# Mutations in a minibinder against an AraC-type domain

The target is a bacterial AraC-type arabinose-binding/dimerisation domain-containing protein.

Target sequence: MKITRIFNQLDGKSEFAELDIALKDGGPIGFLSERFPAGEMIFRETPSDYDFKWHPAPQRQLLFIIKGRCEFMVSSGETRQFGAGDVLLLEDIEGEGHCSKALFNEVRHSIFVTLPDRVVLG

Starting binder sequence: GERERIARRFARFAEKNPDFLGQLLILAASVKGKPSEAEKAALEAKAKTMSKEEILDFIRENLDLILFLD

Here is the predicted structure of the unmutated complex.
Amino acid sequence: MKITRIFNQLDGKSEFAELDIALKDGGPIGFLSERFPAGEMIFRETPSDYDFKWHPAPQRQLLFIIKGRCEFMVSSGETRQFGAGDVLLLEDIEGEGHCSKALFNEVRHSIFVTLPDRVVLG
Amino acid sequence: GERERIARRFARFAEKNPDFLGQLLILAASVKGKPSEAEKAALEAKAKTMSKEEILDFIRENLDLILFLD
Repeated sequence: MKITRIFNQLDGKSEFAELDIALKDGGPIGFLSERFPAGEMIFRETPSDYDFKWHPAPQRQLLFIIKGRCEFMVSSGETRQFGAGDVLLLEDIEGEGHCSKALFNEVRHSIFVTLPDRVVLG
Repeated sequence: GERERIARRFARFAEKNPDFLGQLLILAASVKGKPSEAEKAALEAKAKTMSKEEILDFIRENLDLILFLD
């Protein structure tokens, strides 16, 4: 199961990567990952004009996008768009971080789940 | 704890990044109502003159907003 990851390279610049979460055959219940401890869960409604320039991620966290569309930009200037059904792992806690903005003047619904220290998803 | 570590990291970032601090000041003001363009400009100017202590206190007071930056 693939999700997008934003992380710091060795030089501190932010970059996109693909993270593959391993799933094992659980028989009738489907394919399952291992269990991961989680921290706090935060539900958010983001304004349709949200546009926040260069900032690091506050902590390692998952972002689940439920509704609306957004764009992230990393240190190279590469941009990617995300919408309903996308999951991001934000880990660029150092350096300049990333930019994030709403697209199409859409209100966004999302869930943040923080990761306890030393939790590794993939 | 963890909140204080985050607050201090962001305060150090804000000290070196007045544009980021200006964006945070505007974000915090927006909680109380939409600031005018003149008020935004005043907050951007304020970001350039805040002391280290003022920055850290502001970050601590508004940490919940910072934790929701995506």

Every structure and binding outcome here is a computed prediction, not a measurement.

## F20K and L24I

In this binder, F20K with L24I greatly reduces predicted binding. On helix 2, Phe20 originally rests against target Phe52 and His55, and Leu24 against Phe52. The variant cannot be placed reliably on the target, so its contacts are unknown. Lysine may suit this aromatic patch poorly, but the two effects cannot be separated. The starting design remains the current lead.

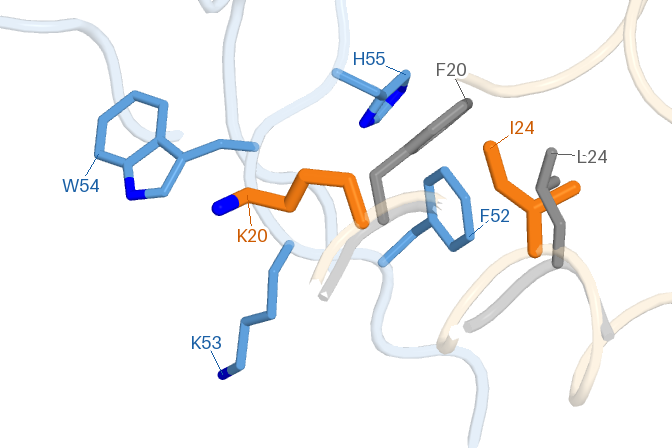
F20K and L24I near target Phe52 and His55, with old side chains gray, new ones orange and target residues blue. Throughout, dashed lines are the polar contacts of just the one model drawn; the text counts only contacts that most of the models share.

## L69W

When L69W is introduced, the modelled complex is weaker. Leu69, in the binder's terminal loop, touches target Phe52 and His55. Tryptophan keeps both and adds packing and a hydrogen bond with Tyr50, but binder Phe13 loses His55 and binder Phe20 loses Phe52. The larger ring may disturb its neighbours on this shared surface.

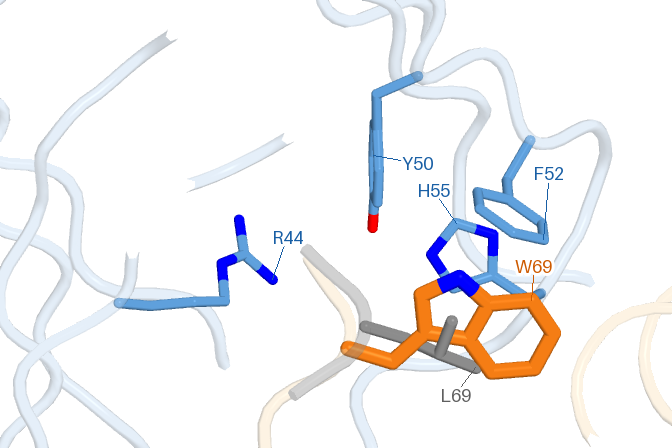
L69W among target Arg44, Tyr50, Phe52 and His55.

## E2R

Versus the current lead, the E2R variant is predicted to be the stronger binder. Glu2, on helix 1, places a negative charge near target Asp117. Arginine instead hydrogen-bonds to target Gln59 and the Leu115 backbone, while binder Arg5 gains a salt bridge to Asp117. Both the relief of repulsion and the new bonds plausibly help, and E2R is carried forward.

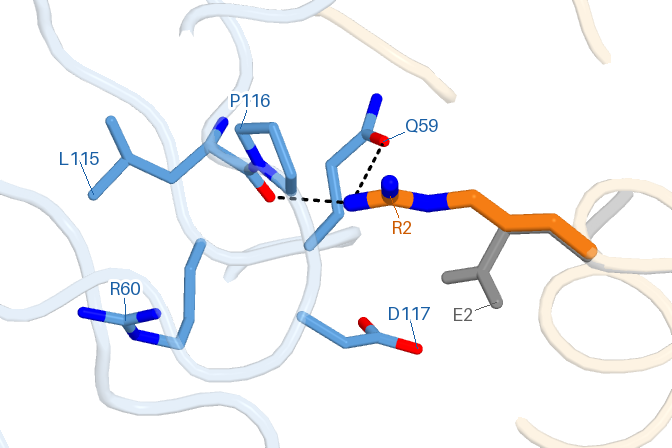
E2R beside target Gln59, Leu115 and Asp117.

## F13R and Q23F

With F13R and Q23F introduced, computed affinity falls sharply. On helix 1, Arg13 keeps phenylalanine's contacts with target Pro56 and Glu96 but trades His55 for Gly95. On helix 2, Phe23 still meets target Phe52 but lacks glutamine's packing against Lys53 and its hydrogen bond to that residue's backbone. Binder Phe20 and Leu24 also lose Phe52, suggesting that helix 2 sits less well.

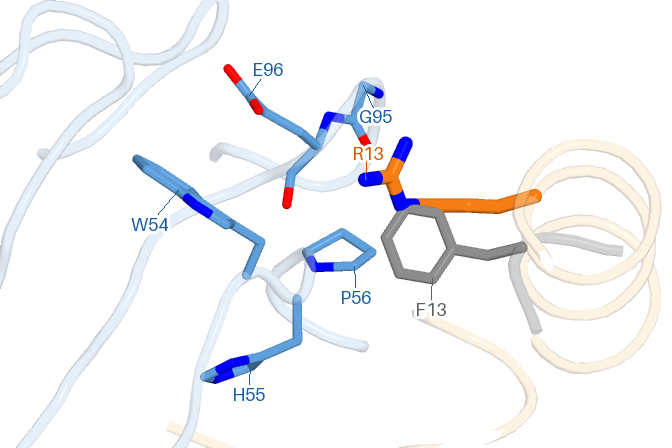
F13R near target His55, Pro56, Gly95 and Glu96.

## D70N

In this binder, D70N reduces predicted binding. The binder's last residue, Asp70, forms salt bridges with target Arg44 and Arg108 and lies against Tyr50, Phe72 and Phe112. Asparagine hydrogen-bonds to Arg44 but makes neither bridge. Because the two side chains are so similar in shape, the missing charge is the likely cause.

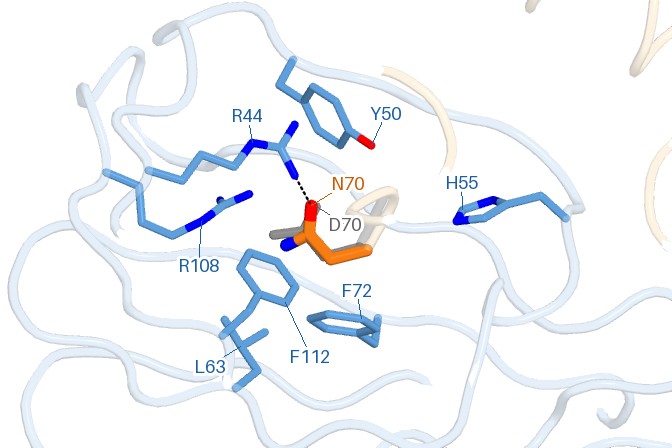
D70N among target Arg44, Tyr50, Phe72 and Arg108.

## D70V

When D70V is introduced, the complex is expected to be weaker. Valine finds hydrophobic partners in target Phe72, Leu90 and Phe112, but these apparently cannot repay the lost salt bridges and the lost backbone hydrogen bonds to His55 and His98. Binder Arg2 and Ile6 also lose contacts with target Gln59.

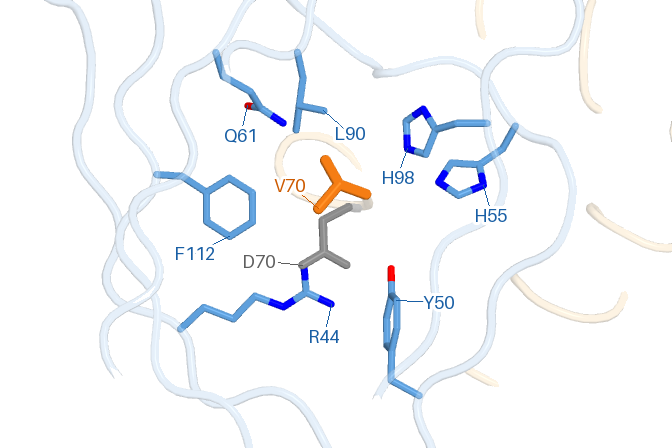
D70V near target Arg44, Tyr50, Leu90 and Phe112.

## L67I and L69Y

Versus the current lead, the variant with L67I and L69Y is predicted to bind far more weakly. On helix 4, the Leu67 backbone hydrogen-bonds to target Gln59 and Gln61, whereas Ile67 keeps only Gln59. Tyr69 retains target Phe52 but loses His55. Alongside L69W, this suggests that large rings fit position 69 poorly, although L67I may share the blame.

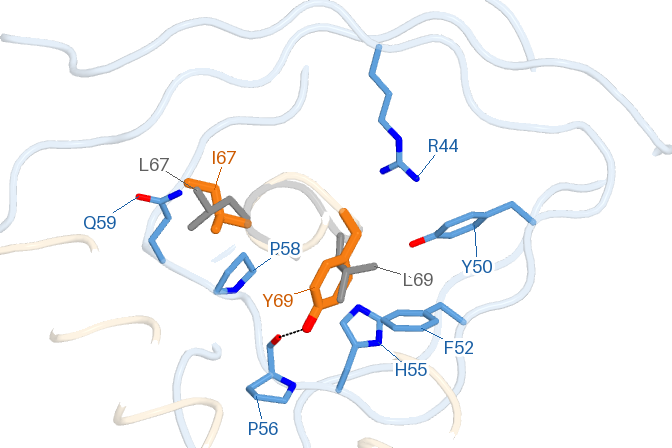
L67I and L69Y near target Phe52, His55 and Gln59.

## R9Q and F10R

With R9Q and F10R introduced, modelled affinity falls. On helix 1, Arg9 hydrogen-bonds to the target backbone at Pro58 and Ile93, while the shorter glutamine only grazes Ile93. Arg10 preserves phenylalanine's packing against target Pro56 and Pro58 and bonds to the backbone of Pro56 and Ala57. These bonds may not offset losing Arg9 and placing a charge against nonpolar rings.

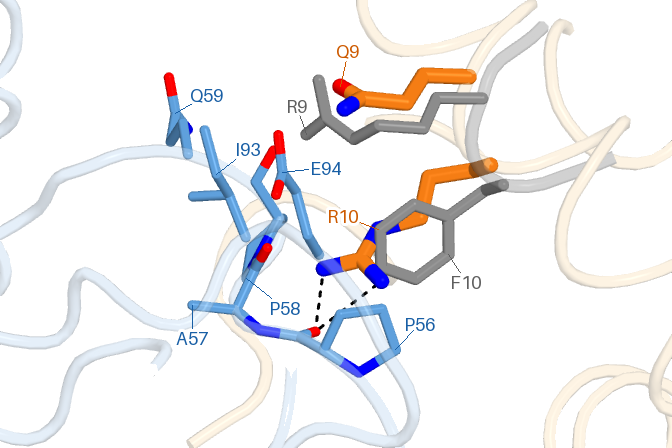
R9Q and F10R beside target Pro56, Ala57, Pro58 and Ile93.

## R2K and D70M

In this binder, R2K with D70M lowers computed affinity. Lys2 keeps the hydrogen bond to target Gln59, loses the one to Leu115 and forms a salt bridge with Asp117. Met70 lies against target Arg44 and Arg108 but cannot pair with their charges. The earlier single mutations at position 70 make methionine the likelier cause.

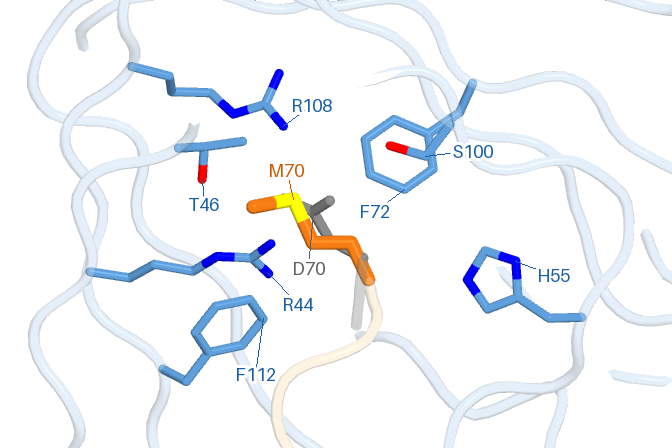
D70M among target Arg44, Thr46, Phe72 and Arg108.

## R5T and K34E

When R5T and K34E are introduced, the predicted complex is about as tight as before. Thr5 gives up the salt bridge from helix 1 to target Asp117, which therefore seems dispensable. Lys34, in a binder loop, only brushes target Asp49, and glutamate makes no lasting contact. Neither mutation is kept.

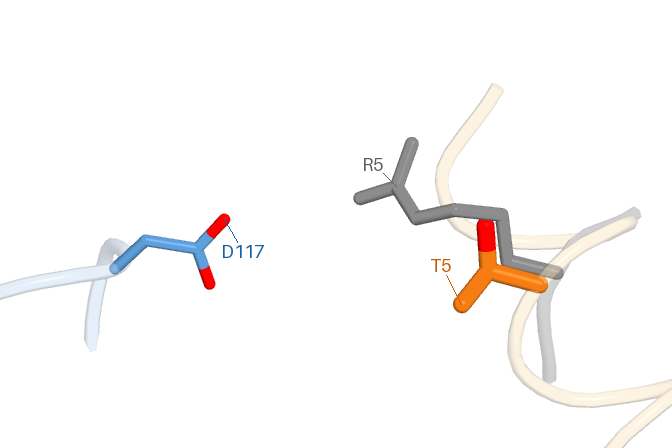
R5T beside target Asp117.

## D70H

Versus the current lead, the D70H variant is expected to be a much weaker binder. Histidine hydrogen-bonds to target Arg44 and touches Leu63, Phe72 and Phe112, yet both salt bridges disappear, as do the backbone bonds to His55 and His98. A bulky ring may compound the loss of charge.

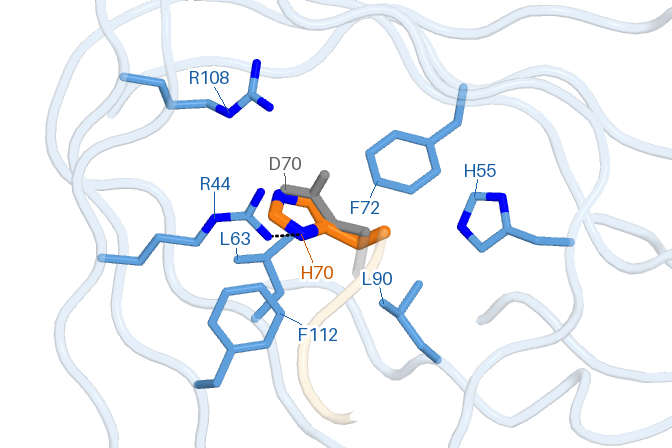
D70H among target Arg44, Leu63, Phe72 and Arg108.

## F13R

With F13R introduced alone, predicted affinity holds roughly steady. Arginine stays against target Pro56 and exchanges packing with His55 and Glu96 for a hydrogen bond to the Gly95 backbone. Among other shifts, binder Arg9 gains a salt bridge to target Glu94. The earlier loss with F13R and Q23F thus probably stems from Q23F, alone or in combination. The current lead retains Phe13.

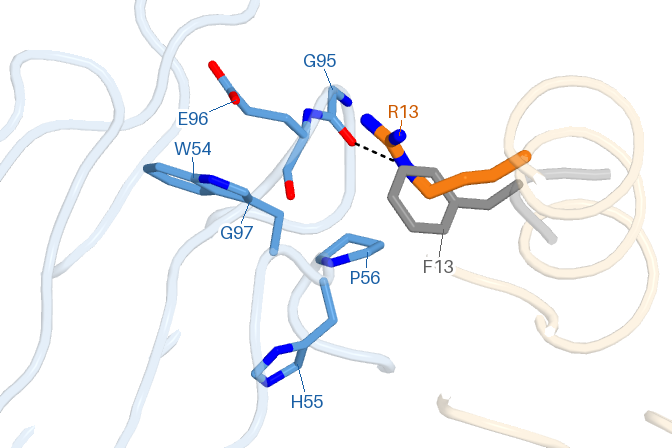
F13R beside target Pro56, Gly95 and Glu96.

## F10M and F68L

In this binder, F10M with F68L boosts predicted binding. Met10 keeps target Pro56 and Pro58 but releases Ala57, and binder Arg9 gains packing against target Ile93. On helix 4, Leu68 touches target Ile42 and Phe112 and bonds to Arg44 through its backbone, just as phenylalanine does. The contacts do not clearly explain the gain or assign it to either mutation. Both join E2R in the current lead.

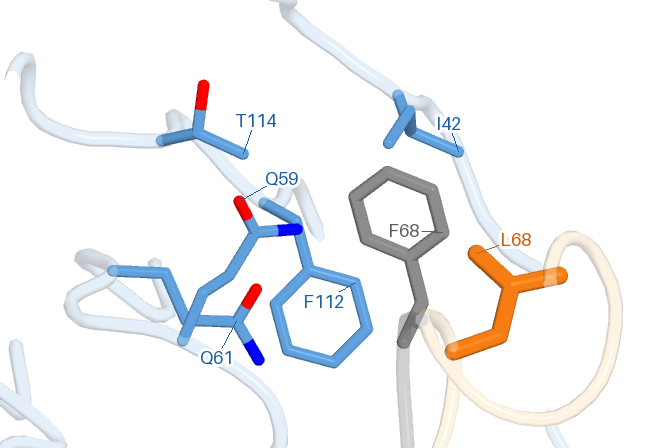
F68L near target Ile42 and Phe112.

## E61R and D70I

When E61R and D70I are introduced, the modelled complex is far weaker. Position 61, on helix 4, makes no stable target contact with either side chain. Ile70 touches target Arg44 and Phe72 but forfeits the salt bridges and the hydrogen bonds to Ser100, which probably accounts for most of the decline.

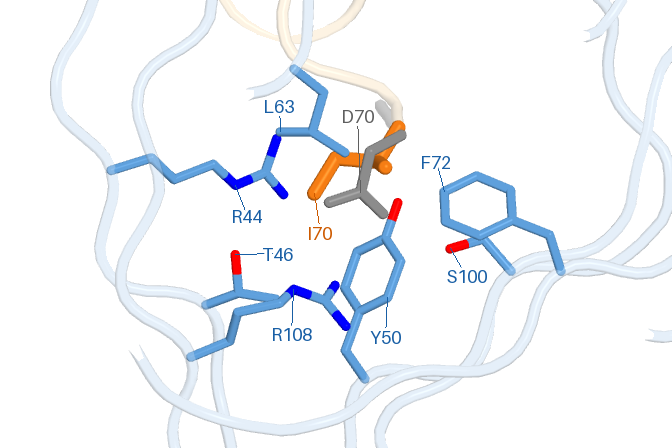
D70I among target Arg44, Phe72, Ser100 and Arg108.

## L68D and D70L

Versus the current lead, the variant with L68D and D70L is predicted to be by far the weaker binder. Asp68 keeps the backbone bond to target Arg44 but abandons Ile42 and Phe112. Leu70 offers packing without salt bridges, and binder Leu24 loses target Phe52. An acid at position 68 apparently cannot stand in for one at 70.

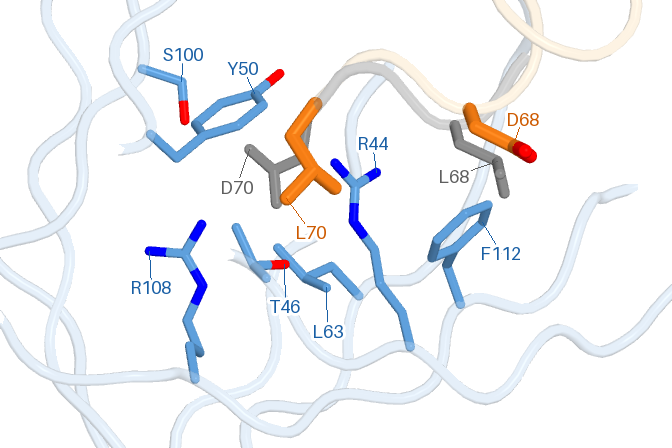
L68D and D70L near target Arg44, Tyr50, Arg108 and Phe112.

## L24A and L27M

With L24A and L27M introduced, computed affinity rises. On helix 2, alanine reduces the packing of Leu24 against target Phe52 to a light touch, while position 27 only skims that ring before and after. Binder Arg9 also loses its bond to the target Ile93 backbone. These contacts do not explain the improvement. Both mutations are kept.

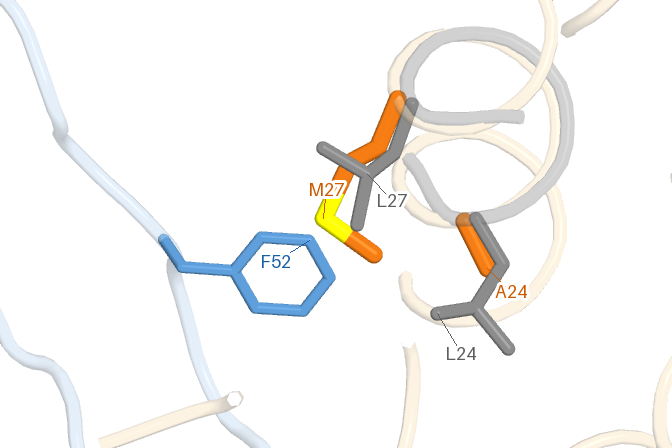
L24A and L27M beside target Phe52.

## E2R, F10M, L24A, L27M and F68L together

The best design of the series combines these five mutations and is predicted to bind far more strongly than the starting design.

Final binder sequence: GRRERIARRMARFAEKNPDFLGQALIMAASVKGKPSEAEKAALEAKAKTMSKEEILDFIRENLDLILLLD

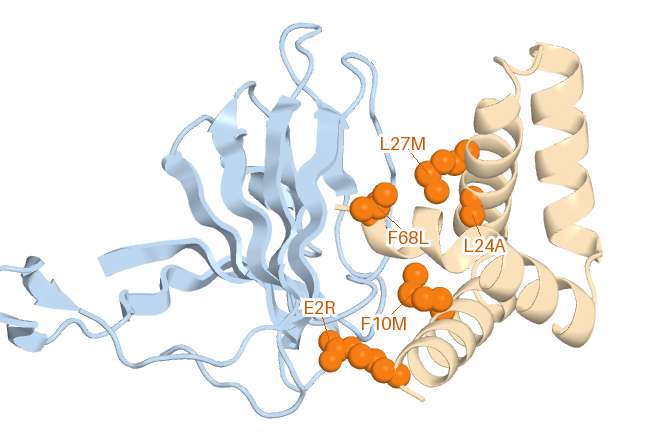
The final complex, with the target pale blue, the binder pale orange and side chains that differ from the start as orange spheres.

The predictions most consistently favor aspartate at binder position 70, paired with target Arg44 and Arg108. Every design that replaces it fares worse, whether the substitute is polar or hydrophobic. Beside it, they favor leucine at 68 against target Ile42 and Phe112, and leucine at 69 against Phe52 and His55. Designs with an acid at 68 or a large ring at 69 rank lower.

On helix 1, the predictions favor arginine over glutamate at position 2, near target Asp117. They also favor Arg9 reaching the target backbone, with nonpolar Ile6 and Met10 along the target loop from Pro56 to Gln59. Position 5 tolerates threonine and position 13 arginine. On helix 2, the preferred designs keep aromatic Phe20 against target Phe52 and His55 and polar Gln23 bonded to the target Lys53 backbone, while position 24 needs little bulk when Met27 is present. The preferences at binder positions 9, 10, 20, 23, 24, 27 and 68 rest on paired mutations and are correspondingly less certain.